# Recognizing a basic helical surface on tetratricopeptide repeat protein 9C

The helices at this site on tetratricopeptide repeat protein 9C, from jawed vertebrates, present arginine and lysine alongside methionine, proline and aromatic rings. A partner therefore faces a chemical problem: covering the nonpolar surface also draws water away from the charged groups beside it.

Target sequence: MQHNMNQKVLSVRVAPSPPPRSGTPGSQWCSPPSSSPGQRGQWNHGQVNPVERVEPSSQSCMGDVTSRIEQALHYKAEGNQCYREGHYQRAIGRYHRALMQLRGLETDAPSPLQAFGAEKVKLSKEQTELIEDTQATCYNNLAACLLQAEEVNYERVKDYSLKVLQKQPENVKALYRAGVAFHHLGDQERALHYLTKAARRLPNDANVKKYLQLTESKLN

The starting minibinder, 65 residues forming two helices joined by a loop: VLPELFAEYDERLEQLESLVKFLTQRGKPFSRSDKRSIARALRRVDEAVALVDAEEAREAAEAGQ

Modelled complex:
């Protein structure tokens, strides 16, 4: 199997020229998903007194992983709040901060720091699932934020949606957004592929049907 | 300004991730040259993060009035 079908040494690319028109924000496709059930504002945000947070620090390897996951969840919650307020650029920043905290914690991914002697920390199954779900949510929410812009960067929407699909191949929001992105980027065959998969999960969704029709007309 | 800084961060991070993936999939230990390339890519990511940090701090100071 050709897992790196490109032979490029580096993924290169510069953001594409801005498209002339915003994406197609459907209300359900442009909103982030609701917060996970375990996410609460009182523990996610600094309350009235920062002293309440006991300084945990660097005493433990598990504490370091746990601390980074907690920070990621905190940043994601801030991003969700910014998104609800319509502050999409700030939301983008918060979601990127969450992803920055999770960088290098993936179970199977090689860490760039291993080249310099860092040990790779072993994760529990629960931690692995939480990290992957948080990353997927952040990437989906980044794509949703980008689709709110007057000039949508569809290359970025594509990249974030594909990152979700790498771990969650049947994620309907990511399938739809990848399809929309490929359509606007001119790759109608890939657009059809992803939109058809989205339609299998949501056969009656008006936005999926619209983009299927638009994509099929471009292929004919 | 911030959207452009995050786009640059995203680009540099993607380049770092692709480099590490490529070098790892060769199935060989990282050479000294490989380690220098990774270190350079890491530095470029750190620089992009620093620019984001500075801009967010500047915006927070302006908004805190």
């Amino acid at each position: 199997m050709q897992h790196n079908m490109n032979q490029k040494v580096l993924s290169v690319r510069v953001a594409p020229s801005p498209p002339p028109r915003s994406g197609t924000p459907g209300s359900q496709w442009c909103s982030p998903p609701s917060s996970s059930p375990g996410q609460r504002g009182q523990w996610n945000h600094g309350q009235v007194n920062p002293v309440e947070r006991v300084e945990p620090s660097s005493q433990s390897c598990m504490g370091d992983v746990t601390s980074r996951i907690e920070q990621a969840l905190h940043y994601k919650a801030e991003g969700n709040q910014c998104y609800r307020e319509g502050h999409y650029q700030r939301a983008i920043g918060r979601y990127h901060r969450a992803l920055m905290q999770l960088r290098g914690l993936e179970t199977d991914a090689p860490s760039p720091l291993q080249a310099f002697g860092a040990e790779k920390v072993k994760l529990s199954k629960e931690q692995t699932e939480l990290i992957e779900d948080t990353q997927a949510t952040c990437y989906n929410n980044l794509a949703a934020c980008l689709l709110q812009a007057e000039e949508v960067n569809y290359e970025r929407v594509k990249d974030y949606s594909l990152k979700v699909l790498q771990k969650q191949p049947e994620n309907v929001k990511a399938l739809y957004r990848a399809g929309v992105a490929f359509h606007h980027l001119g790759d109608q065959e890939r657009a059809l592929h992803y939109l058809t998969k989205a339609a299998r999960r949501l056969p009656n969704d008006a936005n999926v049907k619209k983009y299927l029709q638009l994509t099929e007309s471009k292929l004919n | 300004v911030l959207p452009e800084l995050f786009a640059e961060y995203d680009e540099r991070l993607e380049q770092l991730e692709s480099l590490v993936k490529f070098l790892t999939q060769r199935g060989k230990p990282f050479s000294r040259s490989d380690k220098r390339s990774i270190a350079r890519a890491l530095r470029r990511v750190d620089e992009a993060v620093a620019l984001v940090d500075a801009e967010e701090a500047r915006e927070a100071a302006e908004a805190g009035q």

All structures and binding effects here come from computation, and none from experiment. Each round makes substitutions in the binder and is compared with the parent sequence, the best design up to that point.

## Round 1: F6->V/L42->Y

With F6->V/L42->Y, predicted binding is weaker. In the parent sequence, F6 lies against target G93 and H96, and L42 against target P112 and F116. The variant cannot be placed reliably, so neither substitution can be singled out, and both are dropped.

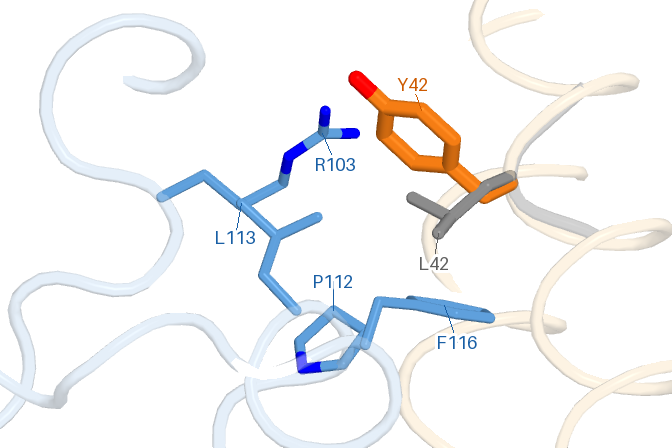
L42->Y, overlaid on the parent pose near target R103, P112 and F116, with the old side chain gray, the new one orange and target residues blue. In every panel, a dashed line is a polar contact in that particular model; the description keeps to bonds found in a majority of the models.

## Round 2: D10->N

D10->N scores about level with the parent sequence and is not kept. The aspartate hydrogen-bonds to target Y160, whereas the neutral amide bonds to target R103 in a shifted pose. One polar contact may compensate for the other.

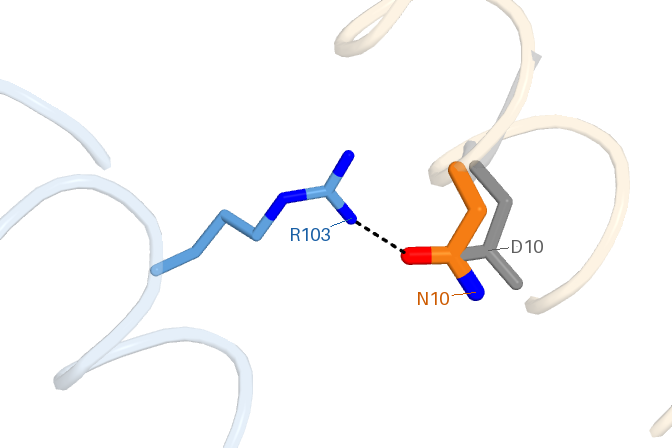
D10->N beside target R103.

## Round 3: D53->Y

D53->Y leaves predicted binding essentially unchanged, and D53 stays. Tyrosine cannot form the aspartate's salt bridge with target R97. With no dependable pose for the variant, contacts do not explain this tolerance.

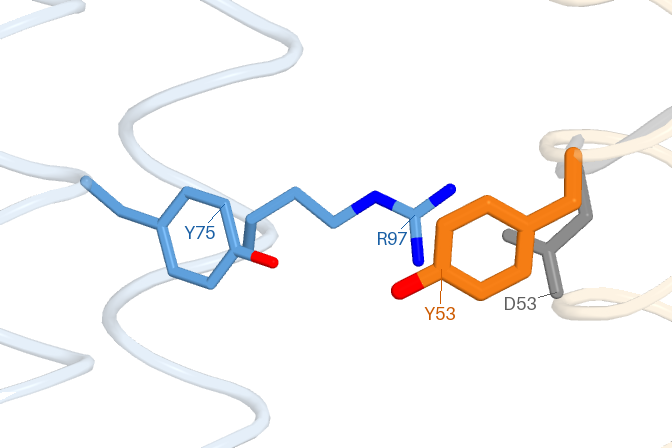
D53->Y, overlaid on the parent pose near target Y75 and R97.

## Round 4: F6->E/E11->R/Q25->I

F6->E/E11->R/Q25->I is predicted to weaken binding and is discarded. Of the replaced residues, only F6 touches the target steadily. Exchanging its ring for a charge is a plausible cause, although the substitutions come together and the new pose is uncertain.

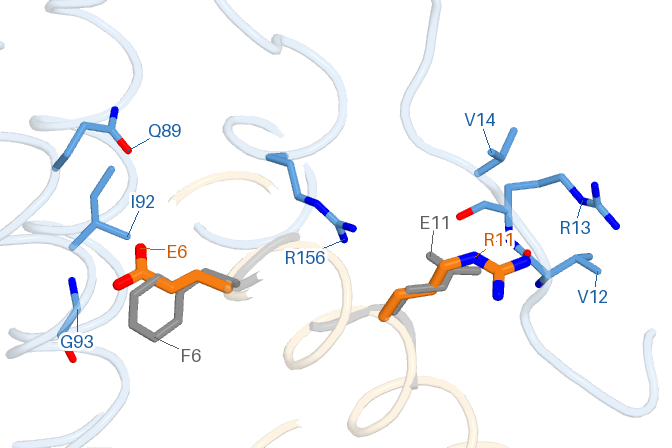
F6->E/E11->R, overlaid on the parent pose near target Q89, I92, G93 and R156.

## Round 5: L13->Q

With L13->Q, predicted binding is much stronger, and the variant becomes the parent sequence. Glutamine rests against target R103 as leucine does, and adds a hydrogen bond to target Q59. As the pose shifts, binder D46 gains hydrogen bonding to target S58. An amide probably suits this polar neighborhood better than a hydrocarbon.

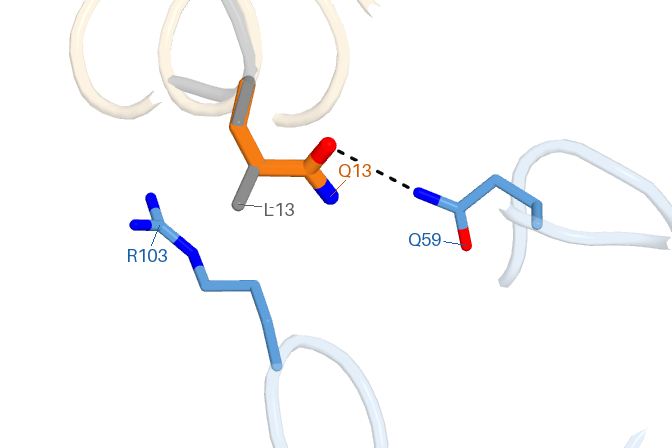
L13->Q with target Q59 and R103.

## Round 6: F6->T

F6->T scores below the parent sequence, so F6 remains. The ring spans target G93, H96 and M100, while threonine reaches only H96. The short side chain appears unable to cover the patch.

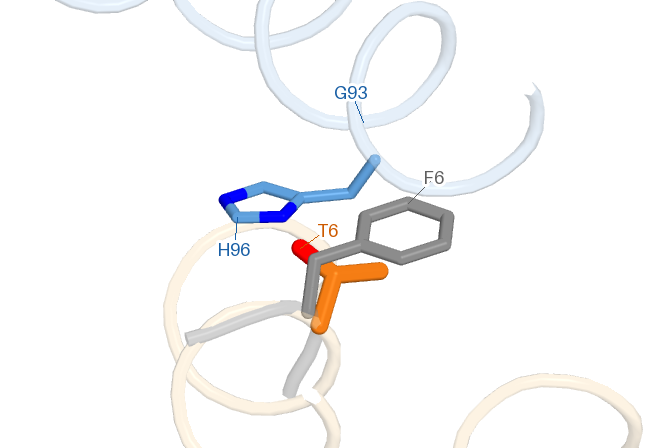
F6->T beside target G93 and H96.

## Round 7: L16->V/V20->A

Predicted binding weakens with L16->V/V20->A, and the pair is set aside. Binder L16 and V20 both meet target P112, with V20 also reaching P110. In the variant's different pose, V16 only grazes target L113, and A20 sits against target P112, L113 and F116. The smaller side chains may no longer support the original fit.

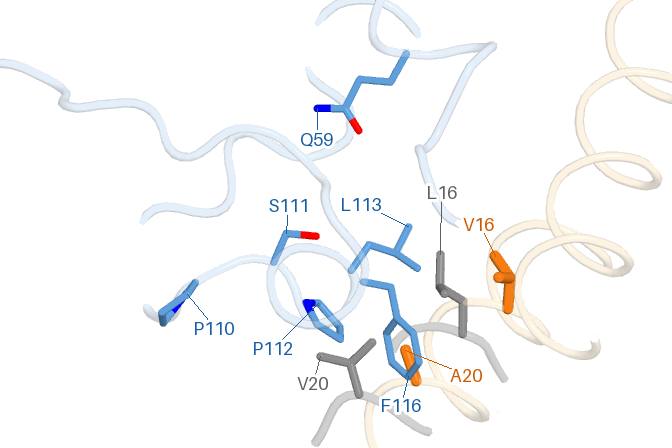
L16->V/V20->A near target P110, P112, L113 and F116.

## Round 8: K35->V

K35->V is predicted to weaken binding and is not adopted. Lysine lies along target A115 and F116, but valine retains only F116, and binder D46 loses its hold on target S57 and S58. The reach of lysine's hydrocarbon stem may be what counts.

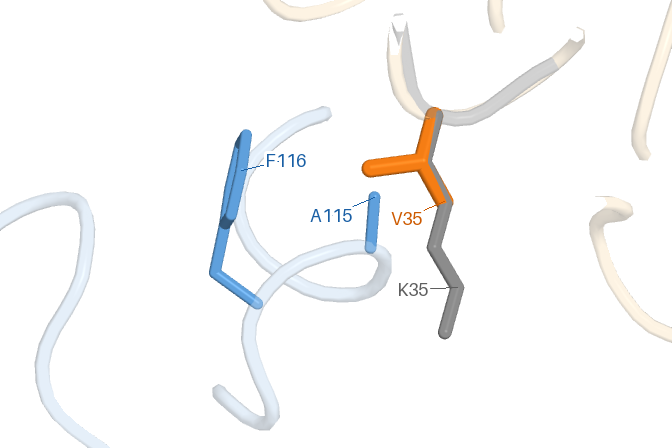
K35->V with target A115 and F116.

## Round 9: F6->Y

F6->Y scores above the parent sequence and is carried forward. The ring stays on target G93 and H96 while trading M100 for I92. Binder D10 and E17 give up salt bridges to target R103, and D10 now hydrogen-bonds to target H96 and pairs with target R156. The new hydroxyl has no evident partner, so the gain may come from this repositioning.

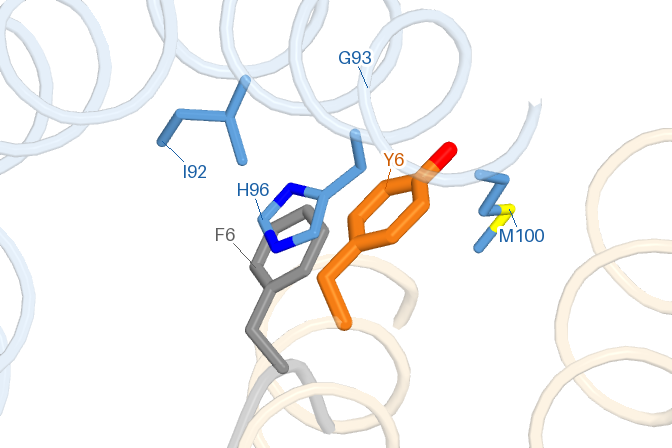
F6->Y among target I92, G93, H96 and M100.

## Round 10: D46->W/E56->W

Predicted binding is much weaker with D46->W/E56->W, which is rejected. Binder D46 and E56 form salt bridges with target R103 and R97, respectively. W46 finds no steady partner, while W56 lies on target G93, R94 and R97, and binder D10 loses target H96 and R156. Added bulk seems a poor exchange for charge pairing.

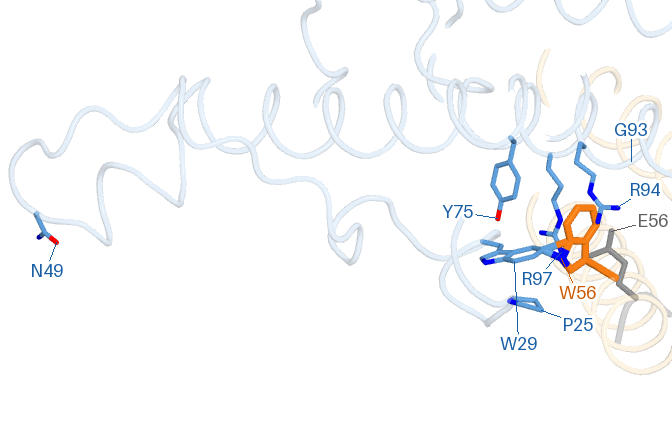
E56->W near target G93, R94 and R97.

## Round 11: F30->Y/S37->A

F30->Y/S37->A is predicted to strengthen binding, and both substitutions enter the parent sequence. Either ring at loop position 30 touches target A115, and position 37 has no steady contact before or after. Alanine may stabilize the second helix, but the contacts leave the gain unexplained.

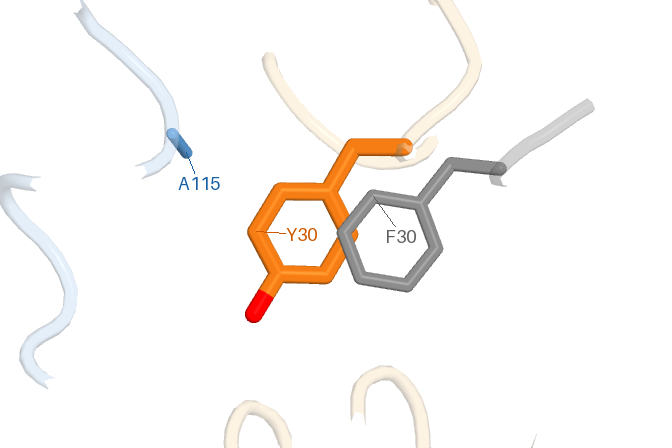
F30->Y beside target A115.

## Round 12: E17->S/E56->K

E17->S/E56->K scores far below the parent sequence and is dropped. Serine removes an acid near target E106 but forfeits a salt bridge to target K163. Where E56 pairs with target R94 and R97, lysine merely brushes R97. Lost ion pairs and repulsion from the arginines could both contribute.

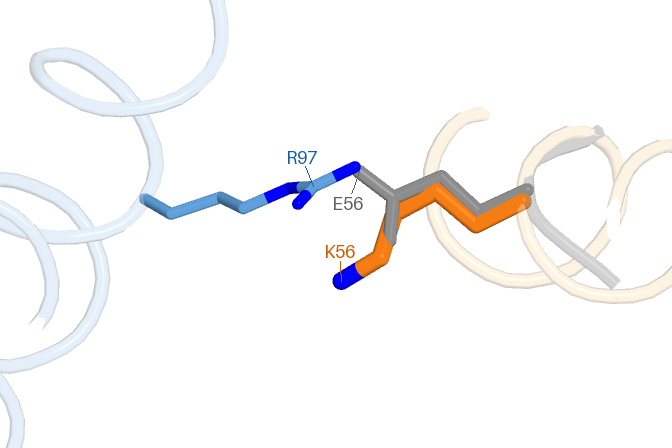
E56->K beside target R97.

## Round 13: P3->M/L42->N/A54->V

With P3->M/L42->N/A54->V, predicted binding is stronger, and all three are retained. P3 only skims target Q89 and R156, whereas methionine settles against Q89 and I92. Binder position 42 leaves target P112 to touch F116 and hydrogen-bond to R103. Neither residue at 54 makes steady contact. The new contacts at 3 and 42 are plausible contributors, though neither is tested alone.

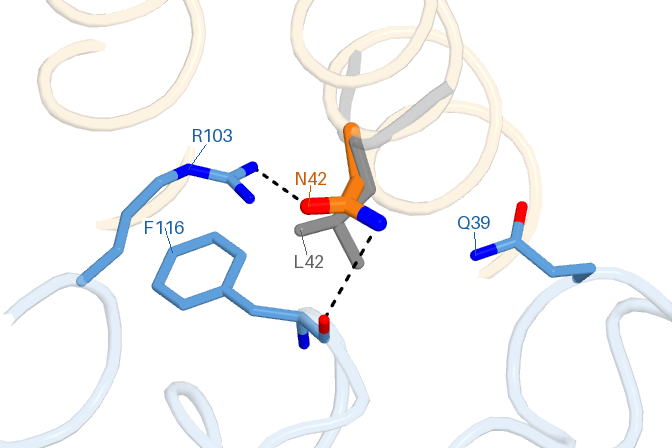
L42->N with target Q39, R103 and F116.

## Round 14: V45->T/A60->G

V45->T/A60->G is predicted to weaken binding greatly and is discarded. Threonine touches target R103 just as valine does, and position 60 has no steady partner in either design, so contacts offer no explanation. One possibility is that glycine loosens the second helix.

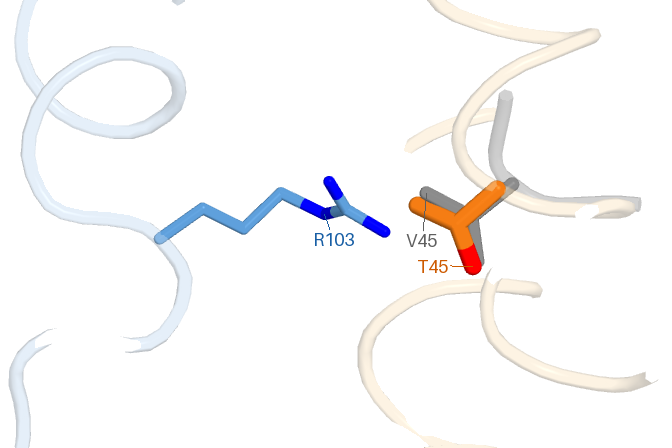
V45->T against target R103.

## Round 15: D10->N/E56->H

D10->N/E56->H scores far below the parent sequence, which stands. D10 by now engages target H96, Y160 and R156, and E56 pairs with target R94 and R97. The variant lacks both acids and has no reliable pose. Although D10->N makes little difference in round 2, D10 has since gained partners, so E56->H cannot take sole blame.

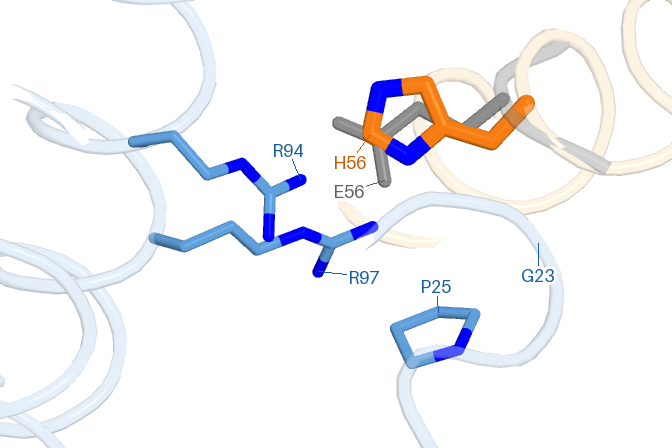
E56->H, overlaid on the parent pose near target R94 and R97.

## Round 16: Y6->R

With Y6->R, predicted binding is much weaker, and tyrosine stays. Its ring covers target I92, G93 and H96, whereas the arginine variant cannot be positioned with confidence. A flexible cation probably fits poorly on a patch flanked by target arginines.

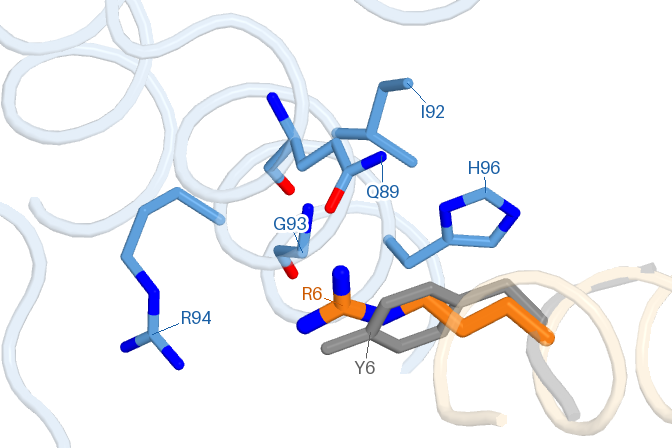
Y6->R, overlaid on the parent pose near target I92, G93, R94 and H96.

## The resulting design and what the target wants

The best design comes from round 13 and scores far above the start, with a confidently predicted interface. It carries P3->M/F6->Y/L13->Q/F30->Y/S37->A/L42->N/A54->V.

Final sequence: VLMELYAEYDERQEQLESLVKFLTQRGKPYSRSDKRAIARANRRVDEAVALVDVEEAREAAEAGQ

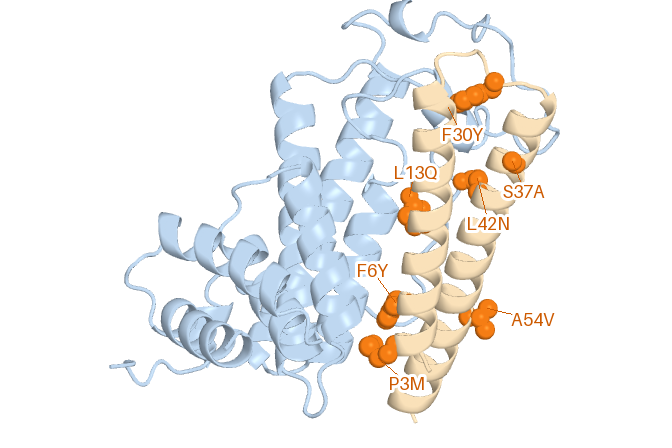
The final complex, with the target pale blue, the binder pale orange and side chains that differ from the start as orange spheres.

The predictions favor an aromatic ring at binder position 6, preferably tyrosine, over target I92, G93 and H96, where glycine's lack of a side chain presumably leaves room for it. Binder M3 extends this packing to target Q89, binder Y9, V49 and V52 cover target M100, and binder I38 meets target A115 and F116.

Around target R103, the favored design offers polar partners: Q13, N42 and D46, with the clearest evidence for glutamine. Other binder acids match the basic rim, D10 pairing with target R156, E14 and E17 with target K163, and E56 with target R94 and R97. Support for these acids comes from modelled contacts and combined substitutions, and binder D53 appears replaceable in the starting design.

The predictions disfavor small or charged residues at binder position 6, shortening 35 or the 16 and 20 pair, combining threonine at 45 with glycine at 60, and removing E56 together with another interface acid.